Designing a nanobody against endoribonuclease YoeB

The surface of endoribonuclease YoeB that this nanobody covers is made of a short strand and neighbouring helices. It combines aromatic and aliphatic side chains with exposed backbone groups, polar residues and positively charged lysines.

Target sequence: MPKKKILFYSSGFEDYTYWQTNDKTVLKKINKLIKSIMIDGANEGIGKPEKLLGNYTGCYSRRITHEHRLVYKIEDDSICILQCRFHYKR

Starting nanobody: EVQLLESGGGEVQPGGSLRLSCAASGFTVSSNIMSWYRQAPGKQREWVSVIYPNGIALYAESVKGRFTISRDNAKNTLYLQMSSLRAEDTAVYYCVRWEFVDTDDDLYPVLYWGQGTLVTVKP

Here is the predicted structure of the unmutated complex.
């Protein structure tokens, strides 16, 4: 099977690079969540995956920590990371 | 073999402009997450800008409105157009390619760094 690409949207890239500099433990958790998305699919696996509604229809979230969420969606051959810091607004 | 060769650095007056280039080989620039980082003397490397395969570009807050990232697919080359340069922009600028490595239990990015090109903004 072709390997899925990882694509960061604006806020997702800013958040990811924030963690690269500020907390590698959080970064490692984010990486494991992305791996779980690749293996288990959008709505199964670690981090309590949740299908989102409203303004985030088509997206999913997983828990990084109490304060932080990974928000993502799957398009064709890509896992698209929308954010990975703070909680999304419903 | 992956290679990233930066050029275009030099000395410039405050308010001046420079265009940095990064000639790439061993991979396709337009198919990869490509970025610019910089490191001022005595400071950590910091992110400056990124361009995604779909063409969306992002900028660090300190350079928004002054720097523009772009690419030329025919030349397989990444650019950073810098304008309104300030003393605090003095740094070695690096062209960086992101590749995600997928192992049995882990997924993590590996960053491929160019040699860097020095930009000096004189007082």
């Amino acid at each position: 099977m072709p390997k899925k690409k990882i694509l960061f949207y604006s806020s997702g890239f800013e958040d990811y690079t924030y963690w690269q500099t500020n907390d590698k433990t959080v970064l490692k958790k984010i990486n494991k969540l992305i791996k779980s998305i690749m293996i288990d699919g959008a709505n199964e696996g670690i981090g309590k995956p949740e299908k989102l509604l409203g303004n985030y229809t088509g997206c999913y979230s997983r828990r990084i920590t109490h304060e932080h969420r990974l928000v993502y969606k799957i398009e064709d051959d890509s896992i698209c990371i929308l954010q990975c810091r703070f909680h999304y607004k419903r | 073999e992956v290679q990233l060769l930066e050029s275009g650095g030099g000395e410039v007056q405050p308010g001046g402009s420079l265009r940095l280039s990064c000639a790439a080989s061993g991979f396709t620039v337009s198919s990869n997450i490509m970025s610019w980082y910089r490191q001022a003397p005595g400071k950590q490397r910091e992110w400056v800008s990124v361009i995604y395969p779909n063409g969306i570009a992002l900028y660090a807050e300190s350079v928004k409105g002054r720097f523009t990232i772009s690419r030329d697919n025919a030349k397989n080359t990444l650019y950073l157009q810098m304008s309104s340069l300030r003393a605090e922009d003095t740094a070695v600028y690096y062209c960086v390619r992101w590749e995600f490595v997928d192992t049995d239990d882990d997924l993590y990015p590996v960053l491929y760094w160019g040699q860097g090109t020095l930009v000096t903004v004189k007082p």

All structures and effects on binding come from computation, not measurement, and may be mistaken. Residues are numbered sequentially along each chain, not by an antibody scheme. Each mutant is made from the baseline, the best design so far, and is compared with it.

What does I33->M do in the binder's CDR1?

Result: Computed binding goes up sharply, and this mutant becomes the baseline. Isoleucine only grazes target I6, whereas methionine rests against target F13. The longer, more flexible side chain probably reaches an aromatic ring that the branched one misses in this setting.

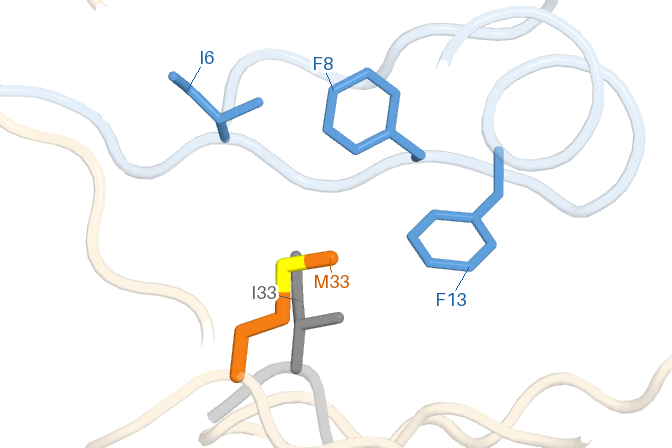
I33->M is shown near target I6, F8 and F13, with the old side chain gray, the new one orange and target residues blue. Dashes in these pictures mark polar contacts in a single prediction; the discussion ignores those that don't recur across predictions.

How does W98->F in CDR3 fare?

Result: It ranks far worse, so W98 stays. Tryptophan covers target F13, Y16 and T17, while the smaller phenylalanine gives up T17. Binder Y52 also loses its packing against target F8. A new hydrogen bond from binder Y37 to target Q20 apparently cannot make up for the reduced coverage.

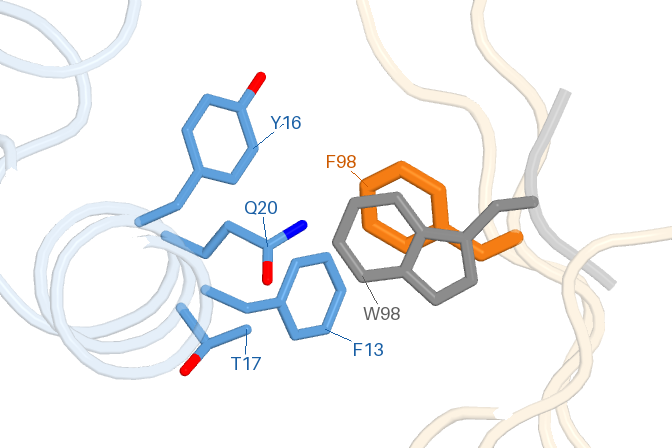
W98->F is shown with target F13, Y16, T17 and Q20.

What happens with Y52->W/P109->L, in CDR2 and CDR3 respectively?

Result: The pair comes out behind in the prediction and is dropped. Like tyrosine, W52 lies against target L7 and F8, but its hydrogen bond moves from the backbone of F8 to that of I6. L109 keeps proline's contact with target Y16, and binder L107 gains target N31. Either change could be responsible for the decline.

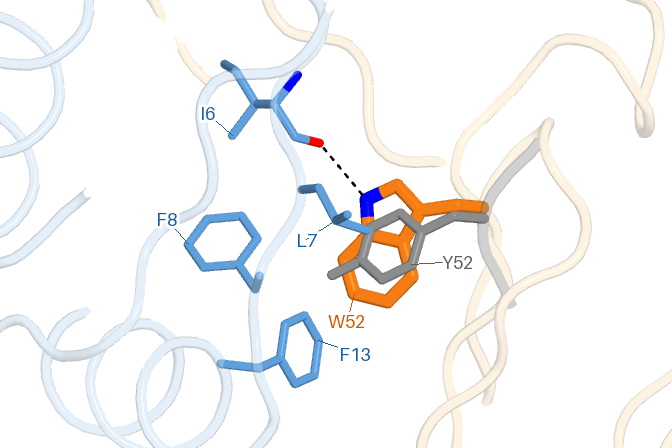
Y52->W is shown with target I6, L7, F8 and F13.

What is the effect of W98->F/L107->F, both in CDR3?

Result: It is expected to reduce affinity greatly, and the baseline stands. F107 retains leucine's contacts with target I34, K35 and M38 and adds I6 and N31, but F98 again loses target T17. Since W98->F is very damaging in the prediction by itself, it may account for this outcome, leaving the value of L107->F unknown.

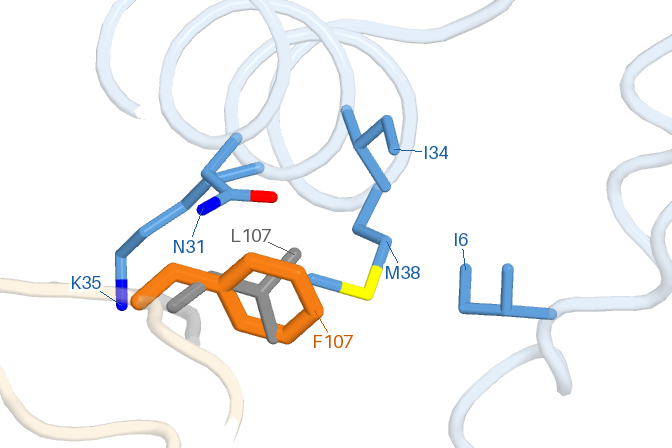
L107->F appears among target I6, N31, I34, K35 and M38.

Does T103->Q/Y108->T in CDR3 alter the prediction?

Result: The pair is predicted to be tolerated, ranking about the same, and is not adopted. Binder position 103 hydrogen-bonds to target K35 through its own backbone, which either residue can supply, and position 108 only brushes target N31 before and after. Elsewhere, gains such as a salt bridge from binder D105 to target K32 come with lost packing between binder L107 and target M38.

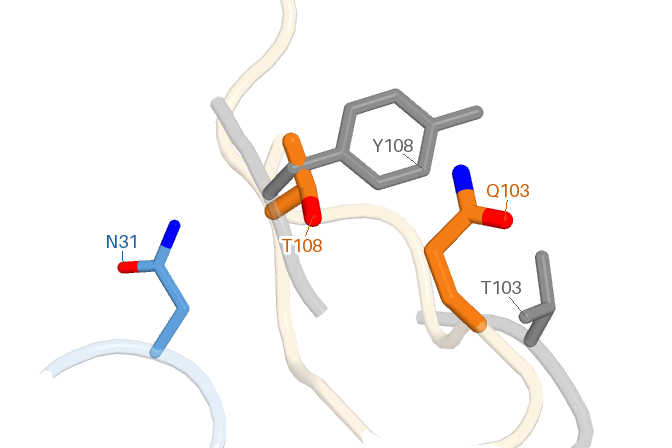
T103->Q/Y108->T is drawn with target N31.

How does Y52->W/P109->V compare with the baseline?

Result: Computed binding goes down steeply, and neither change is kept. W52 again bonds to the backbone of target I6 instead of F8, this time touching F13 as well as L7 and F8. V109 still meets target Y16, while binder L58 loses target Y9. These contacts do not readily explain so large a drop.

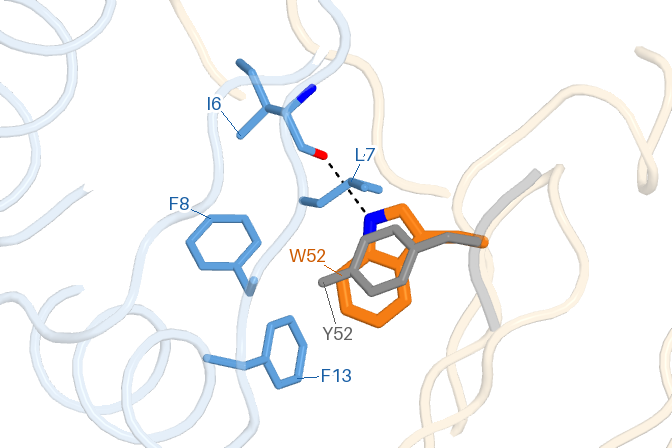
Y52->W appears beside target I6, L7, F8 and F13.

What follows from lengthening an acidic CDR3 side chain with D102->E?

Result: The change is predicted to be severely damaging, so D102 remains. Both acids form salt bridges with target K3 and K35, and glutamate even adds packing against K35. The contacts therefore offer no explanation, although a longer side chain may be more costly to hold in place.

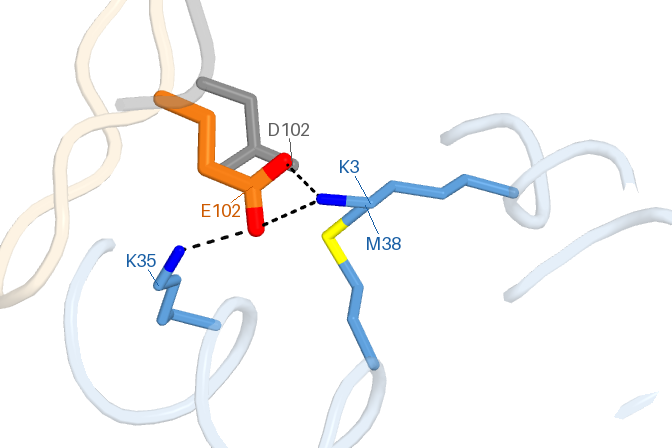
D102->E is shown with target K3, K35 and M38.

Where does Y52->N/P109->N rank?

Result: It ranks better, and both changes enter the baseline. N52 gives up packing against target F8 but preserves the hydrogen bond to its backbone and the contact with L7. Nearby, binder P53 now meets target L7, while binder N54 hydrogen-bonds to target Y9 and binder I56 leans on that ring. N109 stays against target Y16 and adds hydrogen bonds to Y16 and Q20, which proline's side chain cannot make. Both sites plausibly help, but neither change is tested alone.

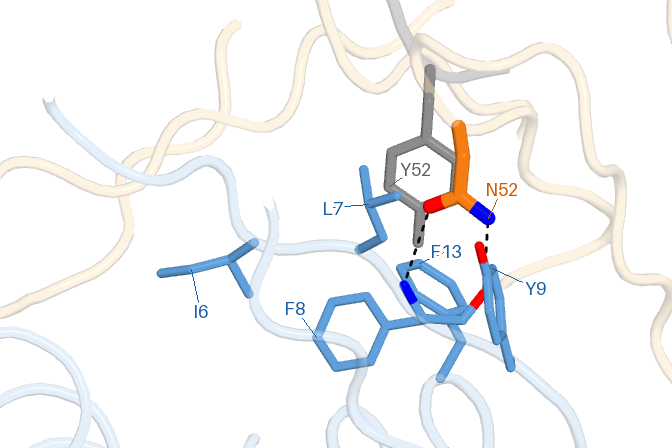
Y52->N is shown with target I6, L7, F8, Y9 and F13.

What does F100->H do in CDR3?

Result: This mutant comes out far behind in the prediction and is set aside. Phenylalanine spans target I6, F8 and Y16, reaching both strand and helix, whereas histidine keeps only I6. A smaller, more polar ring seems poorly suited to this hydrophobic patch.

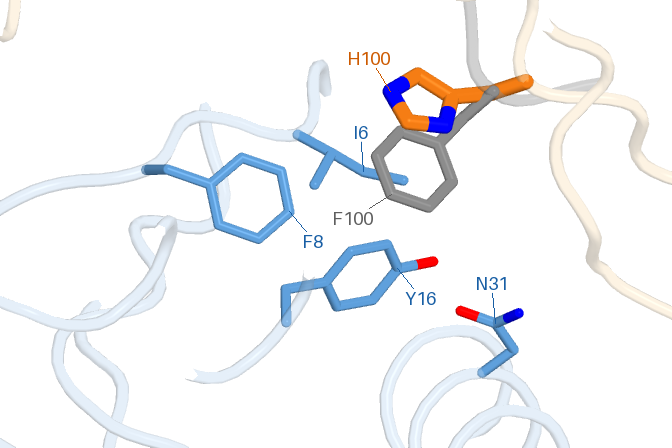
F100->H is drawn with target I6, F8, Y16 and N31.

And what about F100->V at the same position?

Result: Computed binding goes down, so F100 is retained. Valine also touches only target I6, and binder N109 loses its packing against target Y16. Taken with the histidine mutant, this suggests that the site needs the reach of a large side chain as well as nonpolar character.

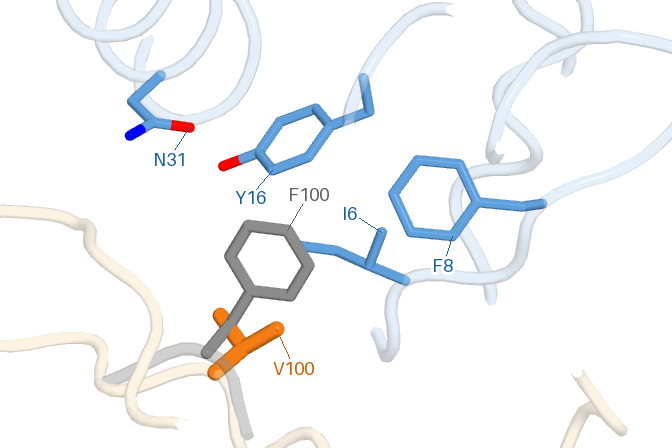
F100->V is drawn with target I6, F8, Y16 and N31.

How does the prediction respond to N52->D in CDR2?

Result: The mutant ranks worse, and N52 stays. Aspartate loses the hydrogen bond to the backbone of target F8 and scarcely reaches L7. Binder P53, N54 and I56 also lose their contacts with target L7 and Y9. Asparagine's amide can donate a hydrogen bond and a charged carboxylate cannot, which may be the important difference.

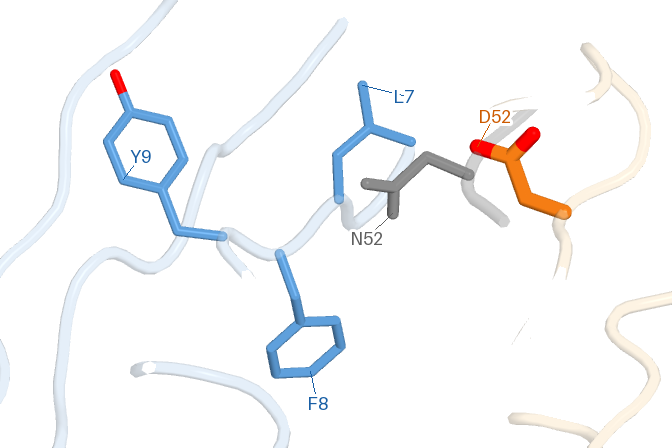
N52->D appears beside target L7, F8 and Y9.

What happens with N52->H?

Result: Computed binding is essentially level, and the baseline keeps asparagine. Histidine preserves the hydrogen bond to the backbone of target F8 and lies against L7 and F8. The contacts of binder P53, N54 and I56 are lost as with aspartate, while binder W47 and L58 gain others. Histidine's ability to donate a hydrogen bond may explain why it fares differently from the acid.

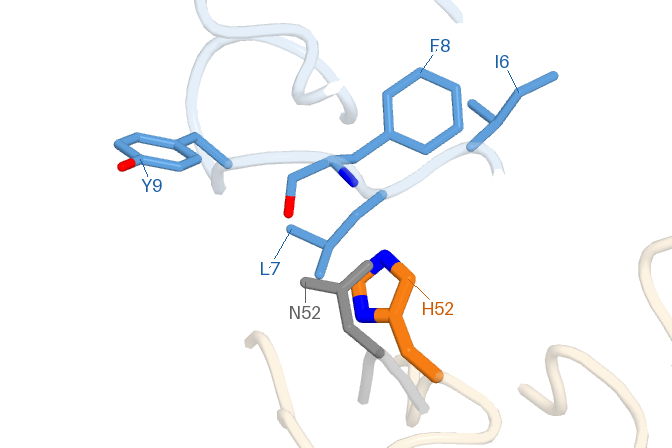
N52->H appears beside target I6, L7, F8 and Y9.

What does M33->I, a return to the starting CDR1 residue, do now?

Result: It is expected to enhance affinity and joins the baseline. Methionine touches target L7, F8 and F13, and isoleucine keeps F8 and F13, more than it reached at the start. The surroundings rearrange too: binder N52 trades target L7 for F13, and binder framework residue W47 moves from target F13 and E14 to T21. The preference at position 33 thus appears to depend on the asparagines since introduced at 52 and 109.

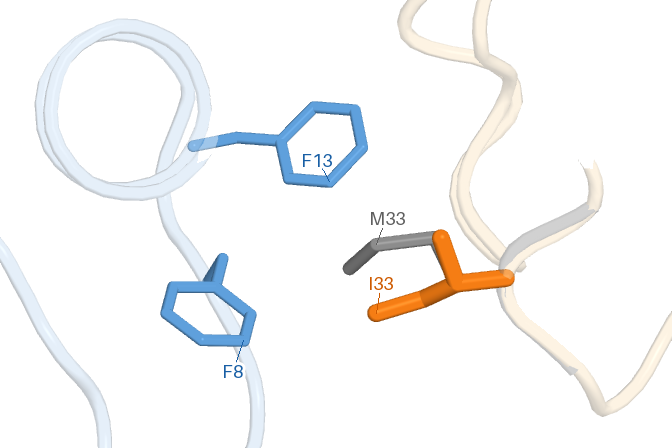
M33->I is shown with target F8 and F13, with the old binder laid onto the new pose.

How does N52->F/I56->N in CDR2 fare?

Result: It ranks far worse and is discarded. F52 lies against target L7 and F8 in place of F13, and N56 makes no lasting contact where isoleucine covered target S10 and F13. The salt bridge from binder D106 to target K32 also disappears. Added bulk at 52 and lost nonpolar surface at 56 could both contribute.

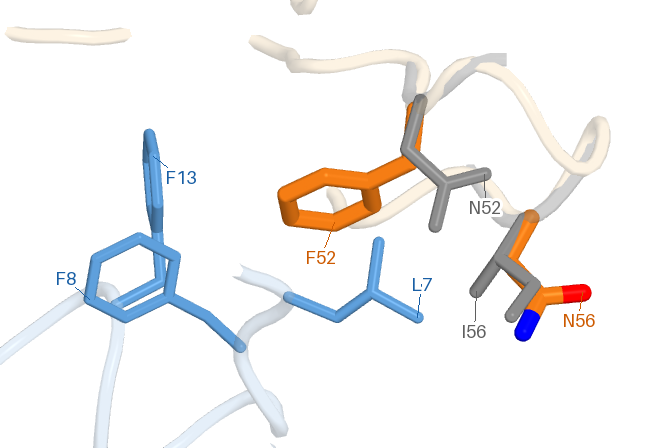
N52->F/I56->N is shown with target L7, F8 and F13, with the old binder overlaid on the new pose.

What is the effect of L111->G in CDR3?

Result: It is predicted to be highly damaging, so L111 stays. Leucine only skims target Q20 and glycine has no steady contact, which hardly explains the size of the effect. Binder N109 loses its packing against target Y16, though binder W98 gains that contact. Leucine may support the shape of the loop, which flexible glycine would loosen.

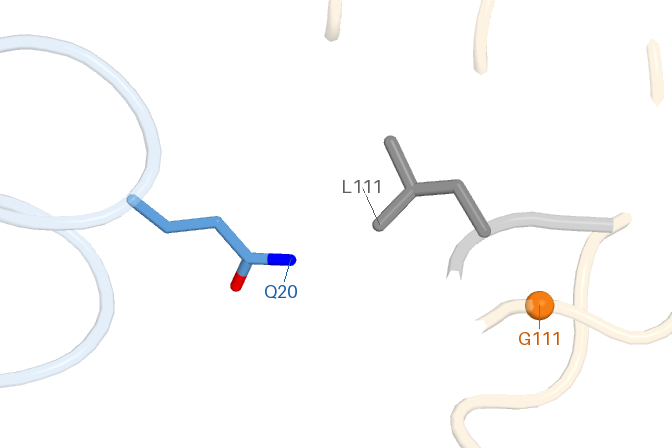
L111->G is drawn with target Q20.

What does N52->F do by itself?

Result: Computed binding falls a long way, and the change is rejected. Phenylalanine adds target L7 and F8 to the contact with F13, but the binder shifts its position. Binder I33 loses target F13, and binder I56 loses target S10. A bulky ring with no hydrogen-bonding group seems to disturb its neighbours, and it needs no accompanying change at 56 to do harm.

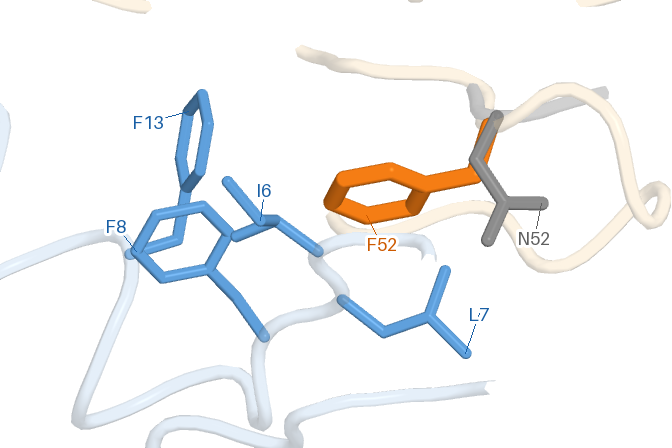
N52->F is shown with target I6, L7, F8 and F13, with the old binder laid onto the new pose.

Where does L58->N/D106->G, in CDR2 and CDR3 respectively, come out?

Result: It finishes behind in the prediction, leaving the baseline unchanged. L58 covers target F13, E14 and T17, whereas N58 only brushes target F8, Y9 and S10. G106 cannot form aspartate's salt bridge with target K32 and merely grazes K35. Either loss could matter, and this mutant does not separate them.

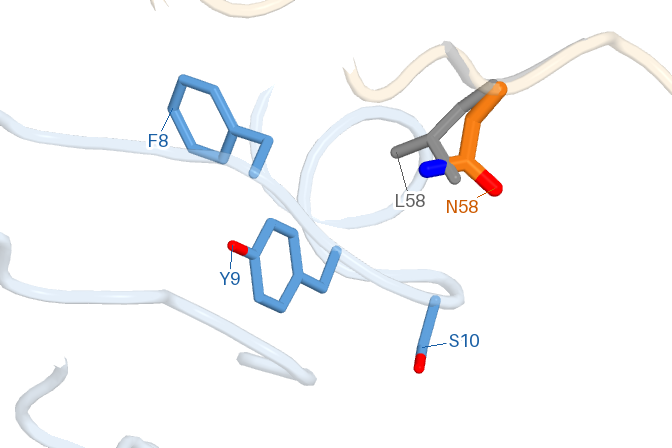
L58->N is shown with target F8, Y9 and S10, with the old binder overlaid on the new pose.

The best design overall carries Y52->N/P109->N, with position 33 back at isoleucine. It ranks far better than the start, and its interface is predicted with confidence.

Final nanobody: EVQLLESGGGEVQPGGSLRLSCAASGFTVSSNIMSWYRQAPGKQREWVSVINPNGIALYAESVKGRFTISRDNAKNTLYLQMSSLRAEDTAVYYCVRWEFVDTDDDLYNVLYWGQGTLVTVKP

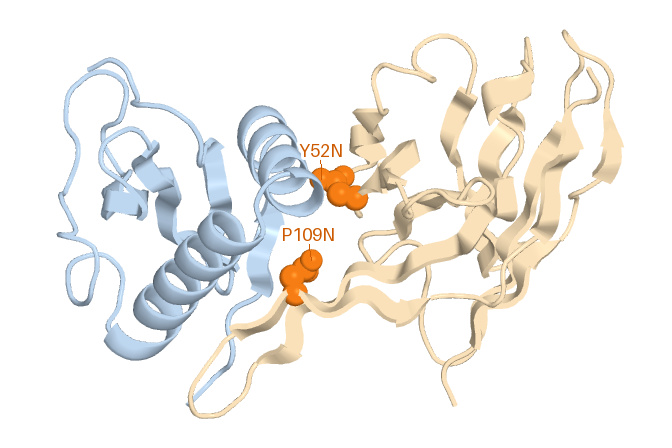
The whole final complex is shown with the target pale blue, the binder pale orange and the side chains from Y52->N/P109->N as orange spheres.

Against this target, the predictions favor a binder that covers the hydrophobic residues broadly. Binder I33, V50, I56 and L58 gather around target F13, and binder L107 lies against target I34, K35 and M38. Large aromatics are preferred in CDR3, where F100 spans target I6, F8 and Y16, and W98 meets target T17 and Q20.

Around that core, the favored design supplies polar partners. Binder D102 and D106 form salt bridges with target K35 and K32 respectively, and the backbone of binder T103 also bonds to K35. Asparagines at binder 52 and 109 are favored as a pair, with histidine tolerated at 52. In the final model, N109 hydrogen-bonds to target Q20, N52 touches target F13, and binder N54 provides the bond to the backbone of target F8.

The predictions argue against smaller side chains at binder 98 and 100, glutamate at 102, glycine at 111, and aspartate or phenylalanine at 52. Tryptophan at 52 with an aliphatic replacement at 109 is also disfavored, as is L58->N/D106->G. Added contacts alone do not ensure better computed binding, and a choice such as methionine or isoleucine at 33 is worth retesting once other positions change.